The target is a fimbrial protein from Enterobacterales.

Target sequence: MLRRMVRCVGVALGLSLATDAAAAPYTTTTTITATIVASSCVGEVLTTGAEGRQAGAVGTVDFGVINPKTRSAPARTFSLRLSETVGGETGCGAFEAYGRQYPAAILTFGDEGLAQLDENGVILRHDDGSDARLRVRVSPLNAEGDFITTGGPGYVTASNTQIAYPIDFARKGLFDFQATLSQWDGVKSGLFSGALTVTVVYR

Starting nanobody, numbered sequentially along the chain: QVQLVESGGGLVQAGGSLRLSCAASGSISSLAIRGWYRQAPGKQRELVAAIFPDGYTMYADSVKGRFTLSRDNAKNTVYLQMNSLKPEDTAVYYCNVHGSRQYWGQGTQVTVSS

Predicted complex (target, then binder):
Amino acid sequence: MLRRMVRCVGVALGLSLATDAAAAPYTTTTTITATIVASSCVGEVLTTGAEGRQAGAVGTVDFGVINPKTRSAPARTFSLRLSETVGGETGCGAFEAYGRQYPAAILTFGDEGLAQLDENGVILRHDDGSDARLRVRVSPLNAEGDFITTGGPGYVTASNTQIAYPIDFARKGLFDFQATLSQWDGVKSGLFSGALTVTVVYR
Amino acid sequence: QVQLVESGGGLVQAGGSLRLSCAASGSISSLAIRGWYRQAPGKQRELVAAIFPDGYTMYADSVKGRFTLSRDNAKNTVYLQMNSLKPEDTAVYYCNVHGSRQYWGQGTQVTVSS
């Protein structure tokens, strides 16, 4: 009798856990897709999520539940990785292919035809395609001397889409980024998502 | 080692022009990327323009259409032609060579008065 009552009480106590889960205001997901052009190297997006490290041609940067009252969220990191083979060691020798040396990898962010960026960063949208106002700022995390950027506010925008990584760095095959949420004023509730295409060209 | 010497800075009225030069001494890698950075007081140093060995150029959005980066390989020199100058272009301009390591000039002051 007491054990059956405990099971029934356990179901009633599950009510408090459900109320805590029901209080979550927002979920934001940014999908990063790496595209490799004119290379023998494999490109992958490395992210860290609730299930540990993830790797693949498409990576998800997940900010989880955000609190609009604090107007902040923890930054996230992700990496682009080049390797010679799927699942192989990090590093890419394509910079010395066909008897030619390439001085850099140029990473171009965004797909102009998909309107992924504006002047404030990666655009986040609701499921219906409407602008959620919230933006993701993506900026390089590698040492300042390891890359060349077109300037601007320190993160990628529709007018500042390129980062060049000279050969001594680029051949190591690991490009680190920070992603932060910004533009909190007037943010609508709901599920937010965005996408960011990255194209690697050896130059 | 490589030494970089900038010249051509100075004071100019808004709308005016300046031409910066950066002469390099020593051996520069055929894969080196050459360019100009600038730093205004209280701001971080930023790229102005970079030129790749094959002639490809990158410009900061704030200077596109107004500044032109070029080079003379025979003189081992890069040039920055700055037209339609604005007060926000006021900064110390640094020549840069980015090869296996980076080399920097000492900087030249550009001041644009309104």

All structures and binding outcomes here are predictions from modeled interfaces, not measurements.

## Mutant 1: I33V

In the starting design, the first baseline, I33 of the binder's CDR1 packed against target I148. The predicted consequence of I33V was greatly weakened binding. The mutant had no reliable pose, and the baseline stayed. Valine is only one carbon smaller, so the hydrophobic contact may have needed isoleucine's full reach.

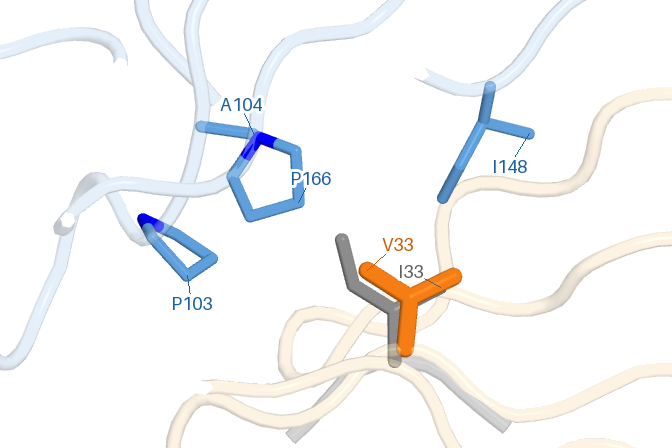
I33V near target P103, A104, I148 and P166, with the old side chain in gray, the new one in orange and target residues in blue. Throughout, dashed lines are the polar contacts of just the one model drawn; the description keeps to bonds found in a majority of the models.

## Mutant 2: F52M

Binder F52, in CDR2, rested against target I106 and R203. For the F52M mutant, predicted affinity declined sharply, and the substitution was dropped. No dependable complex emerged. Methionine is hydrophobic but flexible, and probably could not replace the flat, rigid ring.

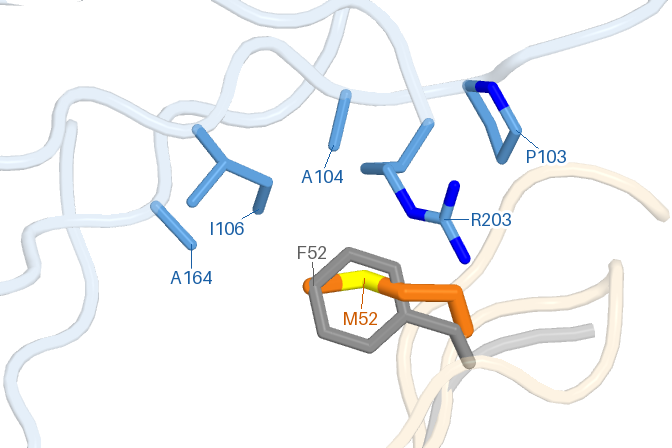
F52M near target P103, A104, I106, A164 and R203.

## Mutant 3: Y56L

Binder Y56, also in CDR2, lay against target I106 and R203 and hydrogen-bonded to target Q162. Y56L was a large predicted regression from the baseline. Its placement on the target was uncertain. Leucine has neither a hydroxyl nor an aromatic face, and either loss could have mattered.

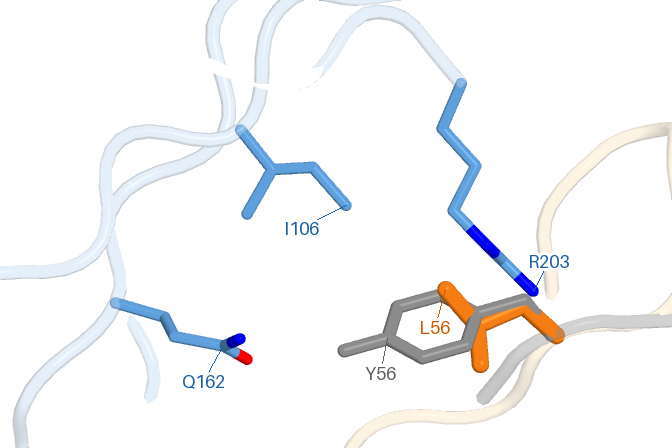
Y56L laid onto the baseline pose, with target I106, Q162 and R203.

## Mutant 4: I33V+Y56H

This mutant changed both binder I33, which touched target I148, and binder Y56, which met target I106, Q162 and R203. It showed far poorer predicted binding and was set aside. No credible pose was found. Since I33V alone had done as badly, the result said little about histidine at position 56.

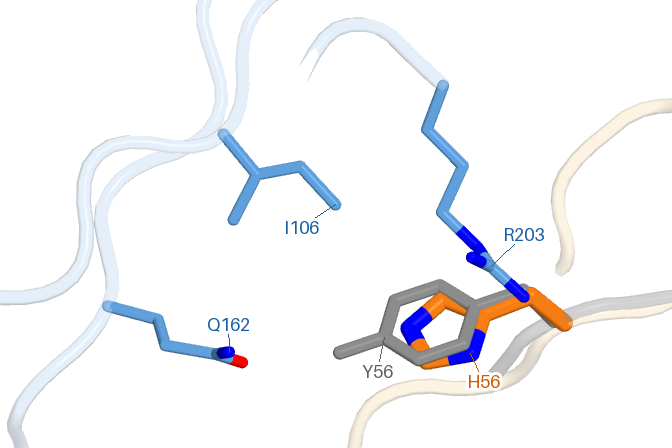
Y56H laid onto the baseline pose, with target I106, Q162 and R203.

## Mutant 5: L31I+F52L

Binder L31, in CDR1, contacted target Q101 and P103, while binder F52 covered target I106 and R203. Were the binder to take on L31I+F52L, the expected result would be a large loss of binding. The mutant lacked a trustworthy pose and was discarded. Removing the ring was a plausible cause, as with F52M, but the effect of L31I could not be separated.

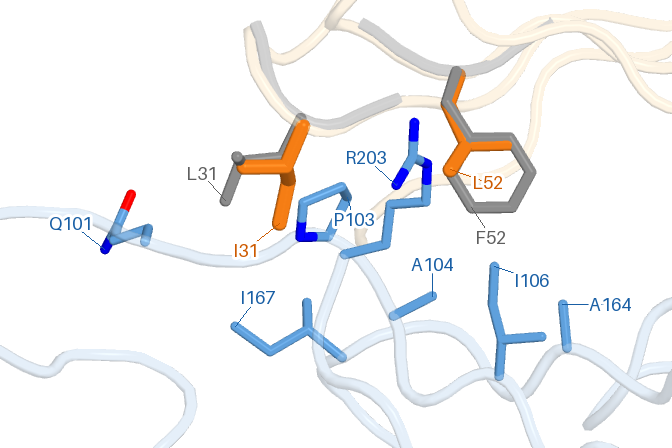
L31I+F52L laid onto the baseline pose, with target residues including Q101, P103, I106 and R203.

## Mutant 6: S100F

Binder S100, in CDR3, only grazed target D168. When S100F was introduced, predicted binding was much weakened, leaving the starting design as the baseline. The model gave no firm placement. A bulky, nonpolar ring may have crowded this spot beside an acidic residue, or disturbed the loop.

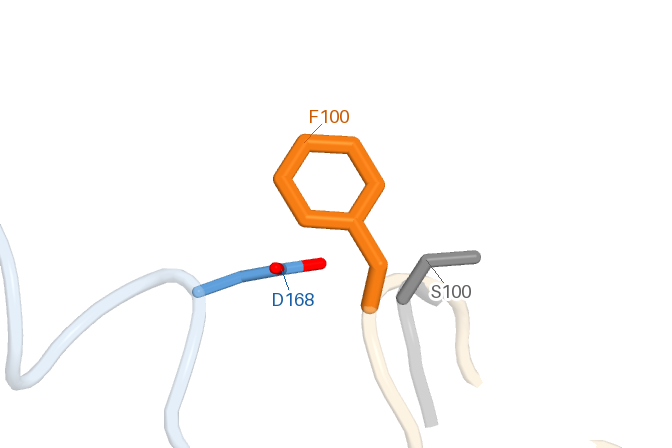
S100F laid onto the baseline pose, beside target D168.

## Mutant 7: H98R

Binder H98, in CDR3, hydrogen-bonded to the backbone of target G145 and packed against target I148 and P166. The predicted consequence of H98R was strengthened binding, and the mutant became the baseline. R98 kept the I148 contact, but the modeled contacts did not explain the gain. A long, positive side chain may suit the nearby acidic stretch at target E144 and D146.

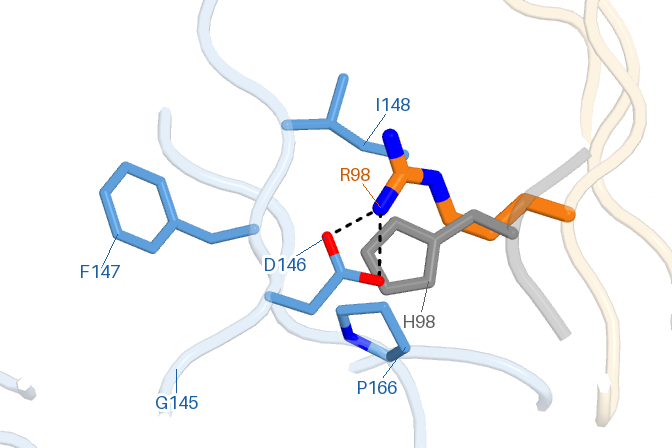
H98R near target G145, D146, F147, I148 and P166.

## Mutant 8: P53G+R101G

Binder P53, in CDR2, sat against target P103, whereas binder R101, in CDR3, had no persistent target contact. For P53G+R101G, predicted affinity declined, and the H98R baseline stood. G53 only brushed P103, and G101 made no lasting contact. Lost packing, looser loops or the missing positive charge could each have contributed, so neither substitution could be singled out.

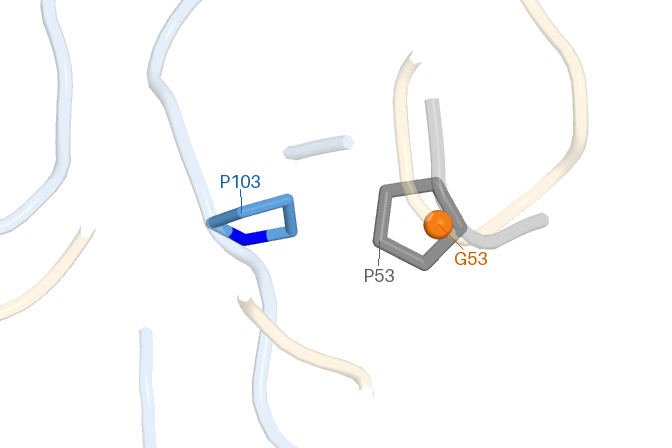
P53G beside target P103.

## Mutant 9: F52L

In the H98R baseline, binder F52 packed against target A104, I106 and A164. F52L, now on its own, was a severe predicted regression and was not kept. Again there was no reliable pose. Leucine at this position was thus enough to do the damage without L31I, presumably because it fitted this hydrophobic patch less well than phenylalanine.

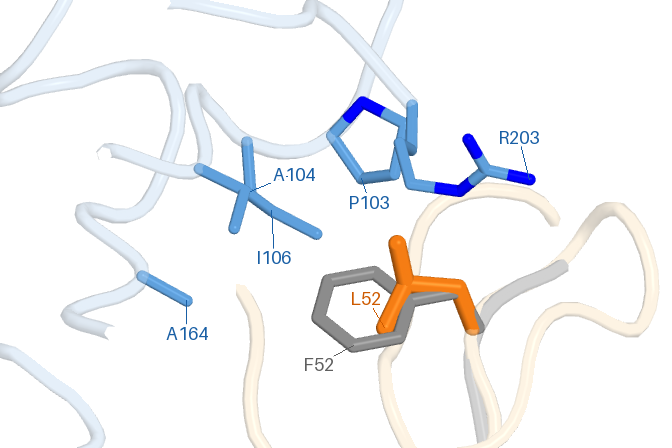
F52L laid onto the baseline pose, with target P103, A104, I106, A164 and R203.

## Mutant 10: G55D+Y59N

In the binder's CDR2, G55 had no consistent target contact and Y59 just reached target T150. The G55D+Y59N mutant showed better predicted binding, and both substitutions joined H98R in the baseline. D55 still made no steady contact, and N59 remained marginal at T150. Elsewhere, binder F52 gained packing against target R203, and binder M58 against target Q162. The benefit was perhaps indirect, through the seating of CDR2, and could not be assigned to either substitution.

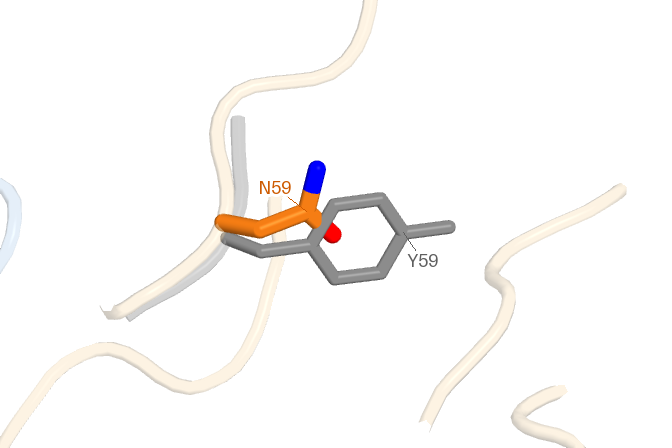
Y59N, with no target residue close enough to be drawn.

## Mutant 11: R98S+Q102N

Binder R98 now hydrogen-bonded to the backbone of target D146 and lay against target I148, while binder Q102, also in CDR3, scarcely touched D146. Were the baseline to take on R98S+Q102N, the expected result would be a loss of binding, so the pair was not adopted. N102 formed a hydrogen bond to D146, but S98 had no stable contact. The new bond seemingly could not make up for arginine's reach, although neither substitution was tested alone.

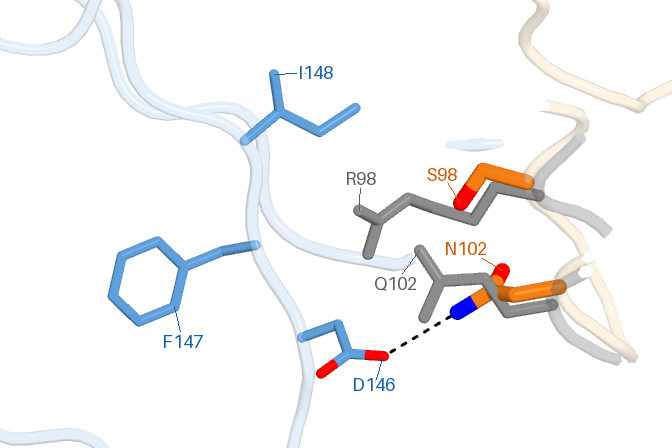
R98S+Q102N near target D146, F147 and I148.

## Mutant 12: F52I

Binder F52 was at this stage in contact with target I106, A164 and R203. When F52I was introduced, predicted binding was drastically weakened, and the baseline was retained. No convincing complex was modeled. Together with methionine and leucine, isoleucine suggested that hydrophobicity alone was insufficient here and that shape mattered.

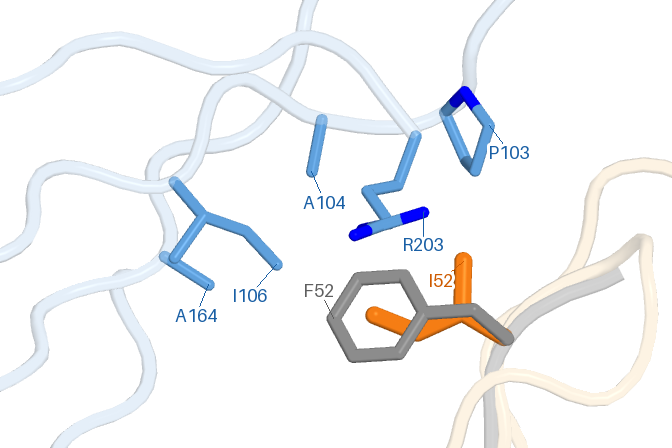
F52I laid onto the baseline pose, with target P103, A104, I106, A164 and R203.

## Mutant 13: F52W+P53S

Binder F52 met target I106, A164 and R203, and the adjacent binder P53 met target P103. The predicted consequence of F52W+P53S was much weaker binding, and neither substitution was kept.

W52 nevertheless preserved the packing and added a hydrogen bond to the backbone of target R203, while S53 only skimmed target R100. Binder R98 gained contact with target P166, and binder D61 traded packing against target S159 for a backbone hydrogen bond with target T150. These contacts did not explain so large a loss. The bigger ring or the serine may have strained CDR2.

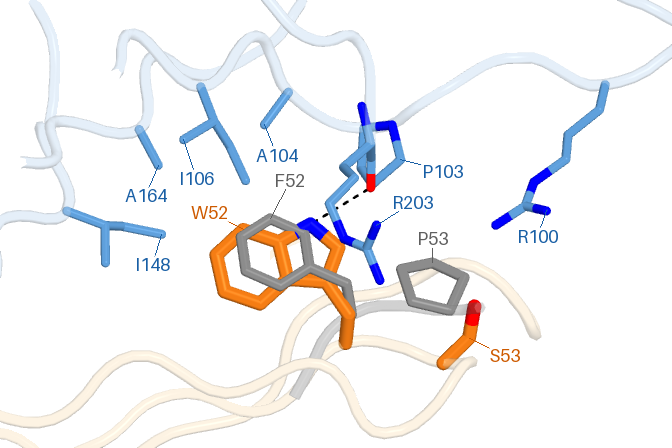
F52W+P53S near target residues including R100, P103, I106, A164 and R203.

## Mutant 14: P53G

Binder P53, still packed against target P103, was this time changed alone. For the P53G mutant, predicted affinity improved, and the substitution entered the baseline.

G53 formed a backbone-to-backbone hydrogen bond with target R203, and binder L31 gained packing against target Y102, P103 and I167. Lost were the contacts of binder I33 with target P103 and binder M58 with target I148, along with the salt bridge from binder D54 to target R203. Glycine offers flexibility and a backbone NH that proline lacks, which may have let the loop settle differently. The earlier decline with P53G+R101G could have reflected R101G or the absence of G55D+Y59N.

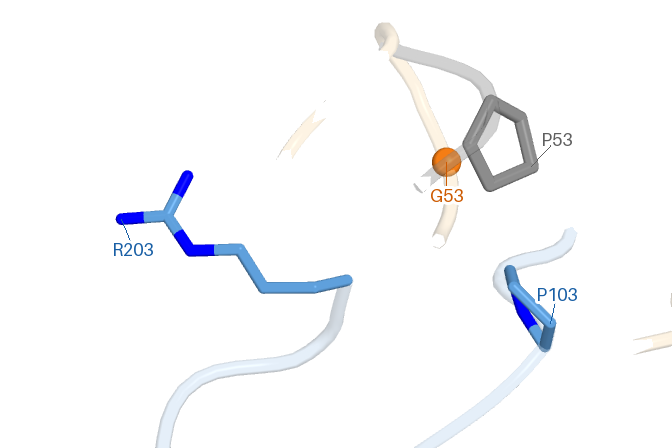
P53G near target P103 and R203.

## Mutant 15: F52E+S100Y

Binder F52 lay across target A104, I106, A164 and R203, and binder S100 had only a glancing contact with target D168. F52E+S100Y was a steep predicted regression, leaving the baseline as it was. The pose could not be established. Both substitutions were suspect, since one put a charge on a largely hydrophobic patch and the other added bulk much as S100F had.

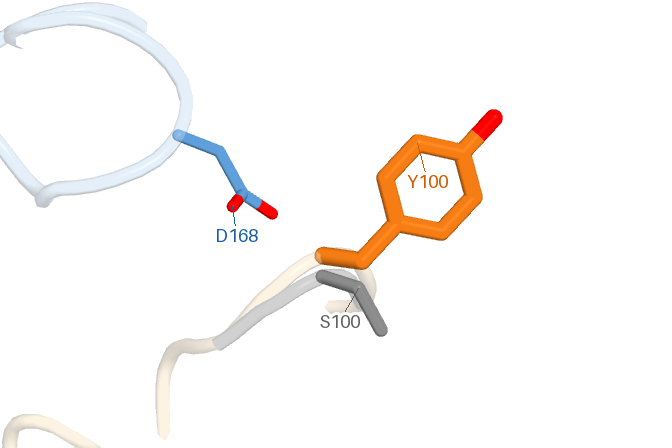
S100Y laid onto the baseline pose, beside target D168.

## Mutant 16: D54Y

In the current baseline, binder D54 of CDR2 formed a salt bridge with target R100. The D54Y mutant showed far poorer predicted binding and was not carried forward. It yielded no dependable pose. Tyrosine removed the negative charge and added bulk, probably a poor exchange between target R100 and R203.

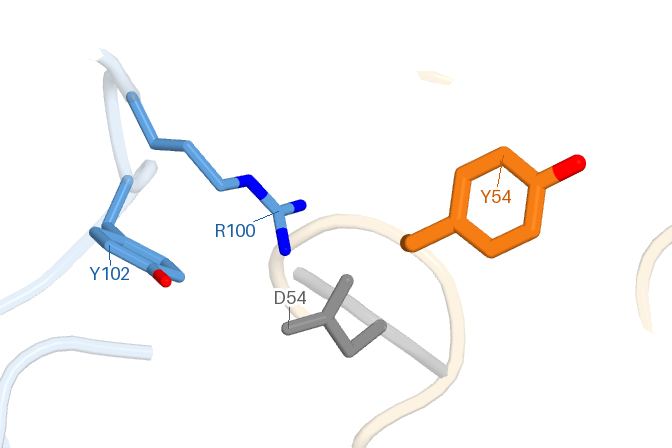
D54Y laid onto the baseline pose, with target R100 and Y102.

## The resulting design

The best design was mutant 14, carrying P53G+G55D+Y59N+H98R. It was predicted to bind far better than the starting nanobody, with a confidently modeled interface.

Final sequence: QVQLVESGGGLVQAGGSLRLSCAASGSISSLAIRGWYRQAPGKQRELVAAIFGDDYTMNADSVKGRFTLSRDNAKNTVYLQMNSLKPEDTAVYYCNVRGSRQYWGQGTQVTVSS

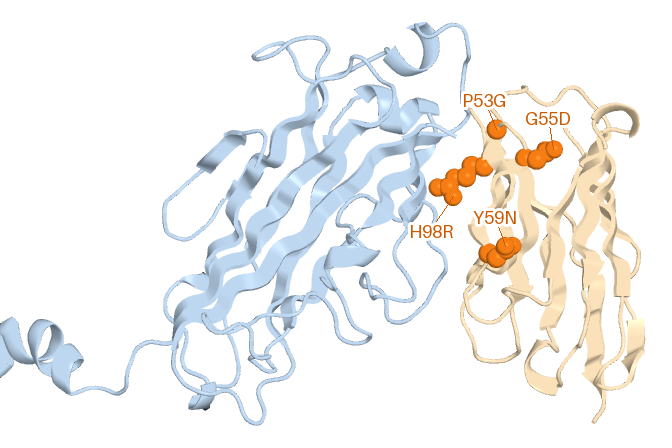
The whole final complex, with the target in pale blue, the binder in pale orange and side chains that differ from the start as orange spheres.

## What the target wants

The predictions favored phenylalanine at binder position 52, against target A104, I106, A164 and R203. Around it they favored a glycine at 53, whose backbone bonded to target R203 in the design carrying G55D+Y59N, an aspartate at 54 for target R100, and a tyrosine at 56 for target Q162 and R203.

They also favored covering target I148 and P166 with binder I33 and a long, basic residue at 98. In the final model, R98 additionally hydrogen-bonded to the backbone of target G145 and F147. Further hydrophobic packing came from binder L31 on target Q101, Y102, P103 and I167, binder L47 on target I148, and binder M58 on target T149, T150, Q162 and A164. None of these three was varied alone.

The models argued against aliphatic replacements at binder 52, valine at 33, leucine at 56, tyrosine at 54 and large aromatics at 100. Tryptophan or glutamate at 52 and serine at 53 or 98 were also disfavored, though only in combinations. Even conservative changes to the hydrophobic contacts were costly in the predictions, while the gains came from position 98 and from CDR2 residues flanking the aromatic ones.